# Side-chain swaps in a nanobody modelled against ribonuclease VapC

The starting design was a 118-residue nanobody (VHH) directed at the bacterial ribonuclease VapC.

Target sequence: MIVVDTNILAHTWLPSEEKPRILELLQIDHEWVAPILWRSEMRSVLAKFLRKGLLTEAQANEIASTAEDHMTGREFQVPTRMVLSLLSSSRLSSYDCEFVALARMQDVPLVTFERRIPKEFPDQAWHIDDFLKRGRRA

Starting nanobody: QVQLQESGGGLVQPGGSLRLSCAASGSISGIYEMGWYRQVPGKERELVATIFSAGVKEFADSARGRFTISRGNAKNTVYLQMNNLKPEDTAVYYCWSLIPGPILSETWGQGTQVTVSS

In silico complex, binder last:
Amino acid sequence: MIVVDTNILAHTWLPSEEKPRILELLQIDHEWVAPILWRSEMRSVLAKFLRKGLLTEAQANEIASTAEDHMTGREFQVPTRMVLSLLSSSRLSSYDCEFVALARMQDVPLVTFERRIPKEFPDQAWHIDDFLKRGRRA
Amino acid sequence: QVQLQESGGGLVQPGGSLRLSCAASGSISGIYEMGWYRQVPGKERELVATIFSAGVKEFADSARGRFTISRGNAKNTVYLQMNNLKPEDTAVYYCWSLIPGPILSETWGQGTQVTVSS
Repeated sequence: MIVVDTNILAHTWLPSEEKPRILELLQIDHEWVAPILWRSEMRSVLAKFLRKGLLTEAQANEIASTAEDHMTGREFQVPTRMVLSLLSSSRLSSYDCEFVALARMQDVPLVTFERRIPKEFPDQAWHIDDFLKRGRRA
Repeated sequence: QVQLQESGGGLVQPGGSLRLSCAASGSISGIYEMGWYRQVPGKERELVATIFSAGVKEFADSARGRFTISRGNAKNTVYLQMNNLKPEDTAVYYCWSLIPGPILSETWGQGTQVTVSS
């Protein structure tokens, strides 16, 4: 079981050159969990595609519905107190801290495309390339 | 379960064209994304082009402007039109599909050889 950030989910369900790395991640660990916040962040990603005319509303709805169906039963709320504690001890956004908070609560890795998160929380978070490298040696 | 069958590979001169076809059979209504990857011996498989169930298309930079992807009317076949072929396009071309479910799964075809050579 791993916590994934919204960028991992976006690269899974939207056009992305990162798809081969996503598929490799699924082979290593297919049990993905996330804070419920991921839905709001994914809507923000979809909004950019809509505004650029890269997706129709019908296409964006299909993508969002498929992604949400995949994550059903693996979405969590995180305590505000825990998020604020992580904020006080780092330079990360409150949104990033929600992902770190869930990973701590579940005692599992957070996997991310962001290098800033593993830099701030090296005991909890992995850049995806480093995580995939570890999985290949297992 | 989905099964993929490629056709249309072969030998072509530089600047020539080929059209690859991939027919899907079985539980095809669940396919979210379908398309083409290629592999040169000793290298990893790389994206060429894919098409989403919603009709969105994605291309690798090396394919953009030269290749087009389309889906047949029944949505069980994808076509890759490859124009202005170059020797570096020589590879095995694999049809690929992605199926959402409790476990997100991928399916690969057996591959078709494309050789661009004088």

All structures and binding effects described here came from prediction, and none from experiment. Residues are numbered sequentially along each chain, not by an antibody scheme.

The nanobody sat across target helices and the loop around target P15, using all three binding loops (CDRs). In CDR1, Y32 lay against target W13 and T66, and E33 formed a salt bridge with target K19. CDR2 covered target L14, P15, L55 and Q59, while CDR3 reached target W13, L23, L26, Q27, H30 and T66. Each candidate was made from the best design so far, the incumbent, and compared with it.

## A to P at position 54

With proline at position 54, predicted affinity fell sharply, and the swap was dropped. Binder A54, in CDR2, had rested against target Q59 and hydrogen-bonded to it through the backbone. The candidate could not be placed reliably on the target. Proline lacks an amide hydrogen and restricts the backbone, either of which may have disrupted that arrangement.

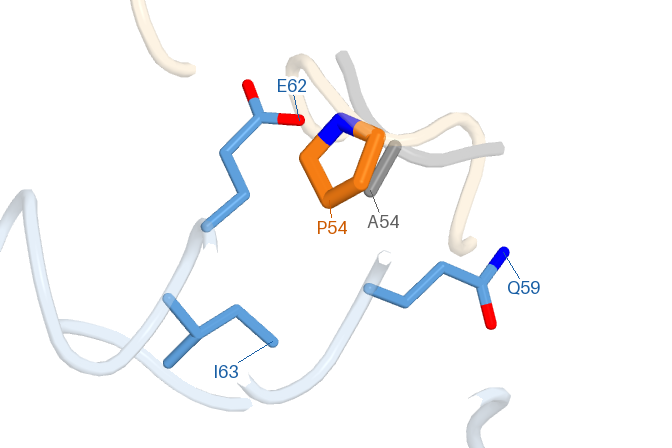
A to P at position 54 near target Q59, E62 and I63, with the old side chain gray, the new one orange and target residues blue. Only one of the repeated predictions is pictured each time, with dashes for its possible hydrogen bonds; the description keeps to bonds found in a majority of the models.

## L to A at position 104

This swap probably left the nanobody binding far less tightly, and it was discarded. Binder L104, in CDR3, had nestled against target W13 and L26, whereas the alanine version had no dependable modelled position. A methyl group was presumably too small to cover this hydrophobic patch.

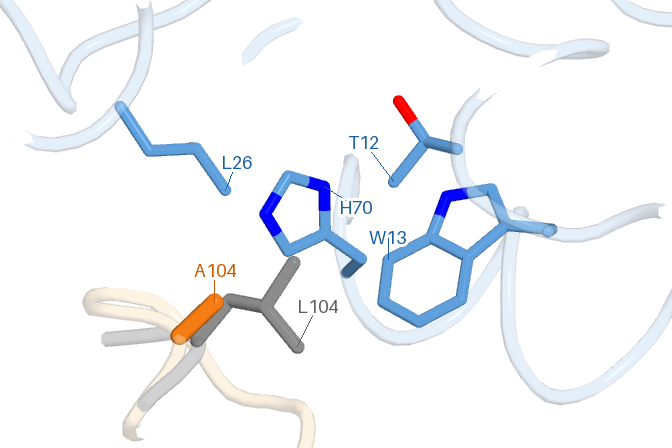
L to A at position 104 beside target T12, W13, L26 and H70.

## Y to F at position 32

Under this swap, predicted binding was worse, so tyrosine stayed. Binder F32 still lay against target W13 and T66 and also reached I63, but the hydrogen bond to the W13 backbone was gone. Because phenylalanine lacks only the hydroxyl, that bond appeared to be worth more than the added nonpolar contact.

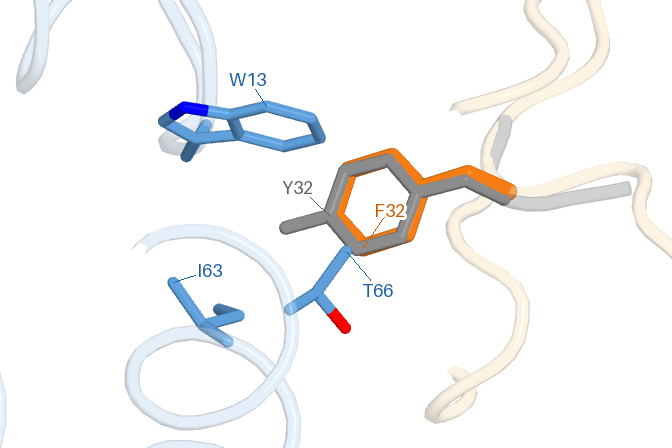
Y to F at position 32 beside target W13, I63 and T66.

## E to K at position 106

Lysine here seemed strongly unfavorable to predicted binding and was not kept. Binder E106, in CDR3, had touched target L23 and hydrogen-bonded to Q27. The swap reversed the charge, but the modelled complex was too uncertain to reveal why that mattered.

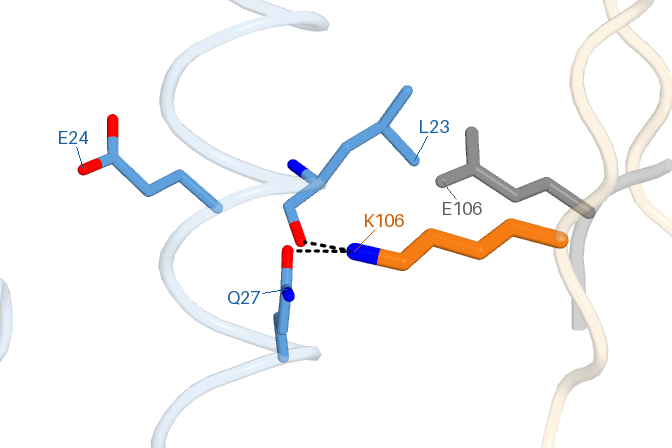
E to K at position 106 beside target L23, E24 and Q27.

## F to L at position 52, A to V at position 54 and E to D at position 106

Once these swaps were introduced, the nanobody became a tighter binder in the model, and the candidate became the incumbent. In CDR2, binder L52 kept the contact with target P15 and exchanged L14 for I63. Binder V54 preserved the backbone hydrogen bond to target Q59 and extended to E62. The shorter D106 stayed against target L23 without bonding to Q27, and binder S53 lost its hydrogen bond to target E62. A better nonpolar fit may have outweighed the lost bonds, but no single swap could be credited.

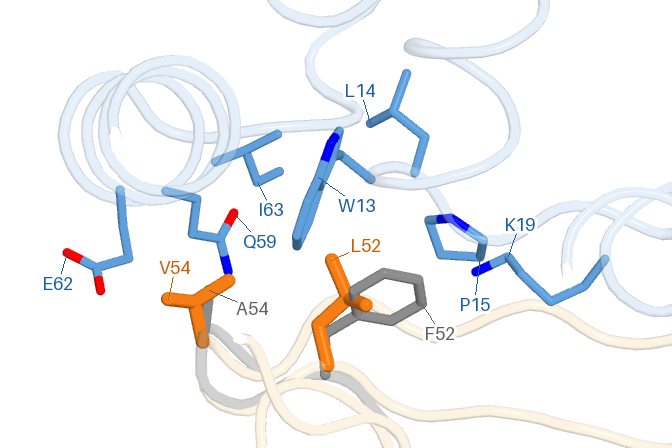
F to L at position 52 and A to V at position 54 near target L14, P15, Q59, E62 and I63.

## P to I at position 102

Carrying isoleucine, the nanobody was predicted to bind worse than the incumbent, which was retained. Either residue at this CDR3 position merely grazed target R74, so the contacts offered no explanation. Proline may have helped hold the loop in shape.

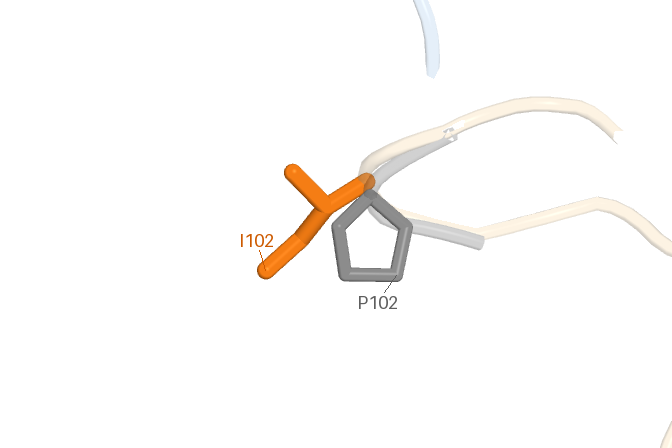
P to I at position 102, with no target residue near enough to be drawn.

## Y to S at position 32

With serine at position 32, expected affinity dropped steeply, and the swap was rejected. No trustworthy binding arrangement emerged. Serine has a hydroxyl, but is probably too short to reach the target W13 backbone or to replace the ring's contact with W13 and T66.

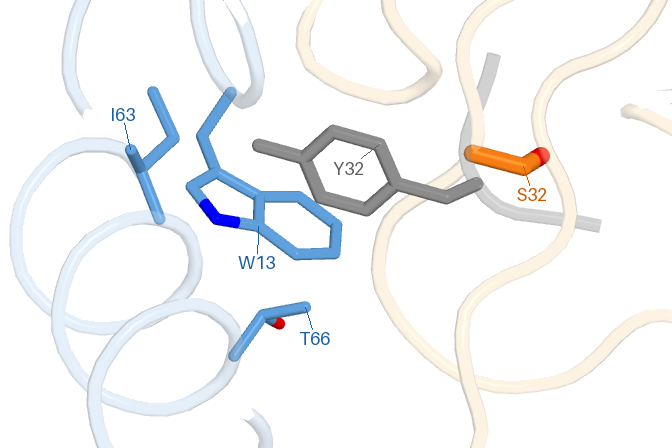
Y to S at position 32 near target W13, I63 and T66.

## E to H at position 58

This swap probably left the nanobody binding more tightly, according to the model, and it was carried forward. Binder H58, in CDR2, remained against target P15 and gained a hydrogen bond to E17, although binder framework residue L47 lost touch with E17 in this prediction. Replacing a negative charge with a hydrogen-bond donor plausibly suited the acidic neighbor.

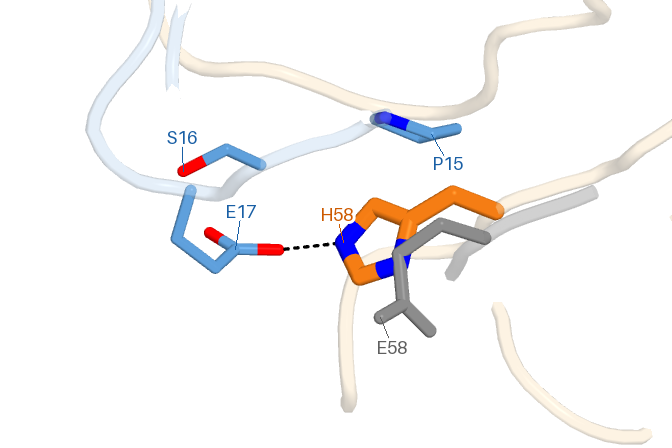
E to H at position 58 beside target P15, S16 and E17.

## P to V at position 100

Under this swap, computed binding was better, and valine joined the incumbent. Binder P100, in CDR3, had touched target W13 and T66, while V100 touched only W13. The contacts therefore did not account for the gain. Valine may have fitted the indole ring better or let the loop relax.

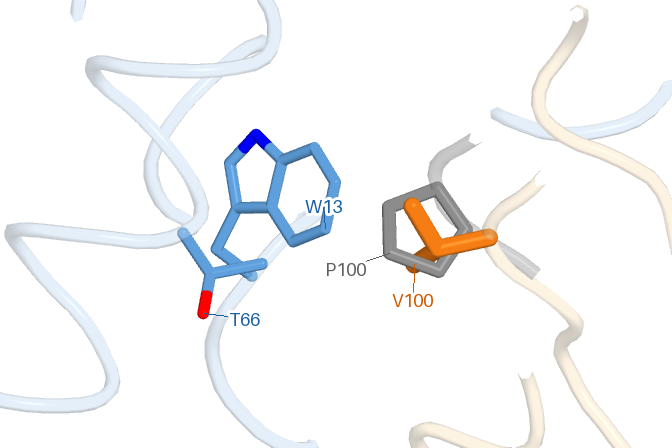
P to V at position 100 beside target W13 and T66.

## L to W at position 52

Tryptophan here appeared highly unfavorable to modelled binding, so leucine remained. Binder W52 kept target P15 and I63 and added L14, but nearby binder V56 came away from target P15 and Q59. The bulky ring may have gained its own contact by displacing the rest of CDR2.

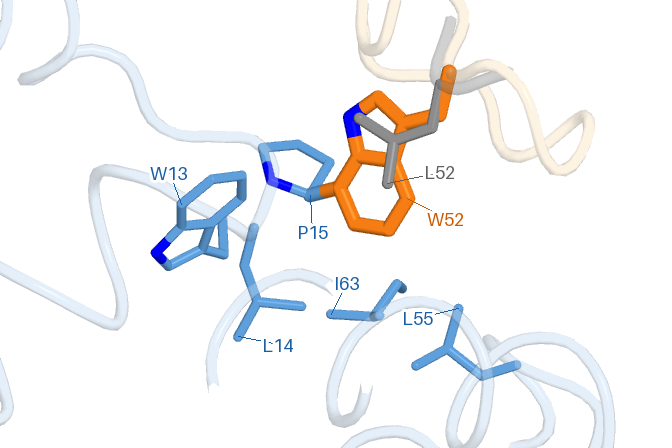
L to W at position 52 among target W13, L14, P15, L55 and I63.

## Y to K at position 32

Once lysine was introduced, the nanobody became a weaker predicted binder, and the incumbent stood. Binder K32 lay along target W13 and T66 but made no hydrogen bond to the W13 backbone. New contacts from binder L104 to target H70 and binder D106 to target Q27 did not compensate. Lysine's long chain, like phenylalanine's ring, apparently supplied only the packing part of tyrosine's role.

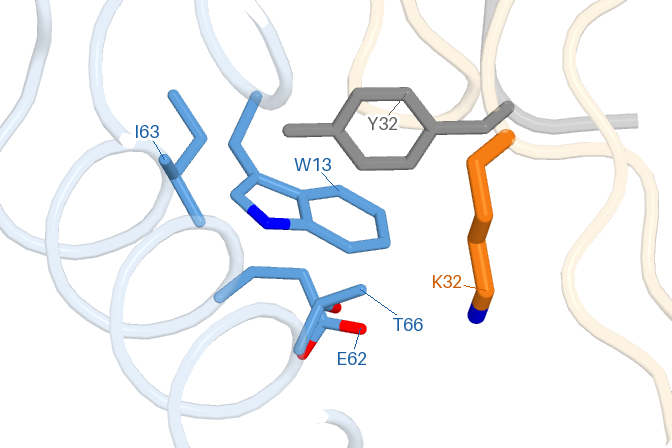
Y to K at position 32 beside target W13, E62, I63 and T66.

## V to Y at position 54, H to Y at position 58 and I to N at position 103

Carrying these swaps, the nanobody was expected to bind worse than the incumbent, and none was kept. Binder Y54 retained the backbone bond to target Q59 and the contact with E62, but traded its packing against Q59 for a hydrogen bond to T66. Binder Y58 lay against target P15 and E17 and still bonded to E17. In CDR3, N103 only brushed target H30, where isoleucine had made firm contact. Lost packing could explain the decline, although the swaps were not separated.

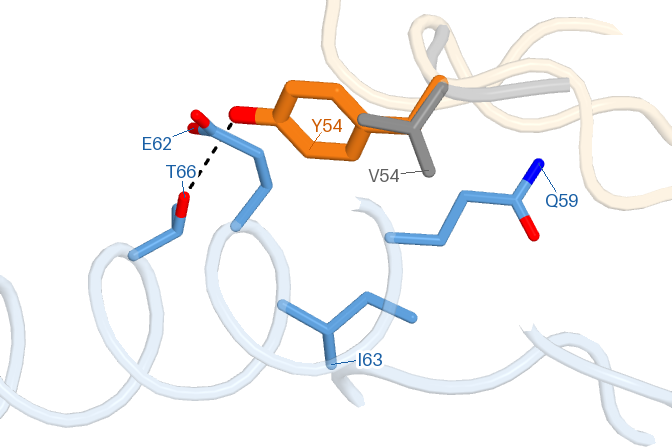
V to Y at position 54 beside target Q59, E62, I63 and T66.

## D to W at position 106

With tryptophan at position 106, predicted affinity stayed about level, and the incumbent kept aspartate. Binder W106 spread from target L23 onto L26 and Q27, while binder V56 lost contact with target P15. These changes may have cancelled out. A negative charge was evidently not required here.

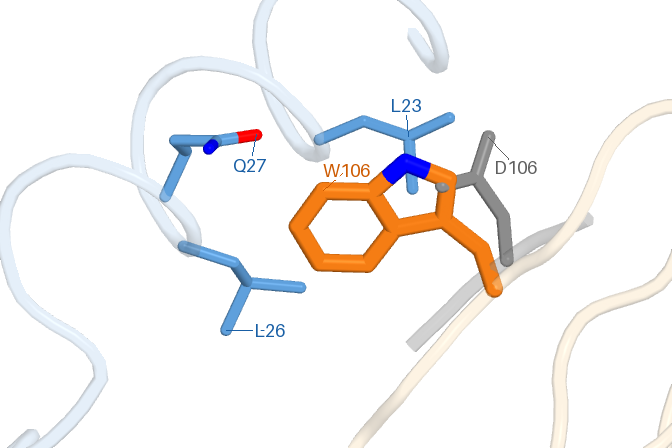
D to W at position 106 beside target L23, L26 and Q27.

## T to N at position 50, L to S at position 98 and L to V at position 104

These swaps probably left the nanobody binding much less tightly in the model, and all were dropped. In CDR2, binder T50 had skimmed target P15, and N50 skimmed P15 and S16. In CDR3, L98 had lightly touched target T12, K19 and L23, whereas S98 made no consistent contact. Binder V104 kept target W13 and L26 and added H70. Shrinking two leucines may have loosened the hydrophobic fit, but the contacts singled out no cause.

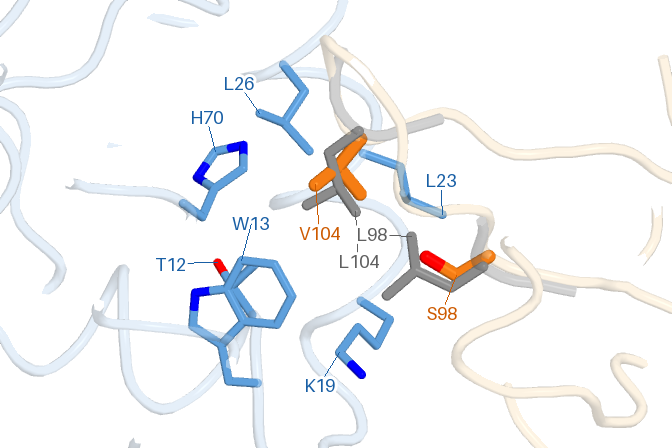
L to V at position 104 and L to S at position 98 near target T12, W13, K19, L23, L26 and H70.

## T to P at position 50, L to T at position 52 and V to T at position 100

Under these swaps, predicted binding was far worse, leaving the incumbent unchanged. Binder P50 pressed more closely on target P15, T52 kept P15 but lost I63, and T100 stayed against W13. Elsewhere, binder H58, L104 and D106 gained contacts with target E17, H70 and Q27, respectively. Polar groups at two hydrophobic sites, or proline distorting the backbone, could each have been responsible.

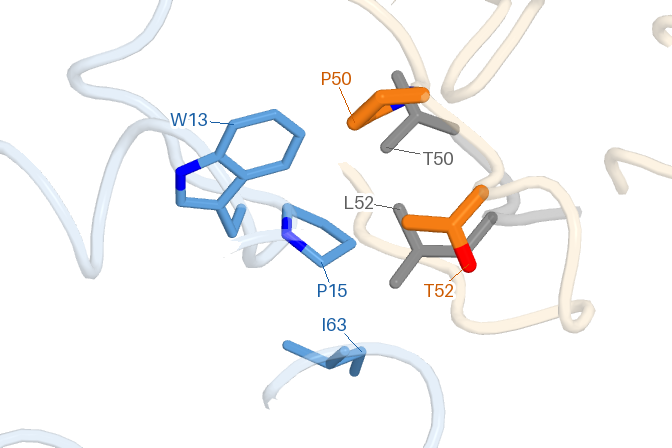
L to T at position 52 and T to P at position 50 near target W13, P15 and I63.

## The final design

The best design carried L52, V54, H58, V100 and D106. It was predicted to bind far better than the start, with a confidently modelled interface that also included binder framework residues Y37 and L47 against target P20 and E17, respectively.

Final nanobody: QVQLQESGGGLVQPGGSLRLSCAASGSISGIYEMGWYRQVPGKERELVATILSVGVKHFADSARGRFTISRGNAKNTVYLQMNNLKPEDTAVYYCWSLIVGPILSDTWGQGTQVTVSS

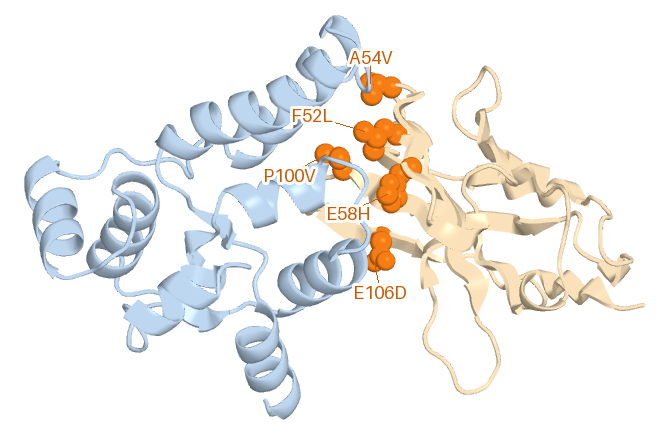
The final complex, with the target pale blue, the binder pale orange and side chains differing from the start as orange spheres.

## What the predictions favor

The predictions favored surrounding target W13 with binder Y32, V100 and L104. Tyrosine supplied both packing and a backbone hydrogen bond, which none of its tested replacements matched. Position 104 appeared to need a substantial hydrophobic side chain spanning target W13 and L26.

In CDR2, the preferred combination was a medium-sized hydrophobic residue at 52 against target P15 and I63, valine at 54 with its backbone bonded to target Q59, and histidine at 58 bonded to target E17. Binder E33, V56 and W96 also contributed contacts but were never varied.

The predictions argued against proline at 54, tryptophan at 52, alanine at 104 and isoleucine in place of P102. Position 106 accepted acidic or aromatic side chains, but lysine fared badly. Extra contacts alone were a poor guide, and the favored designs preserved the hydrogen bonds to target W13 and Q59 within a close nonpolar fit.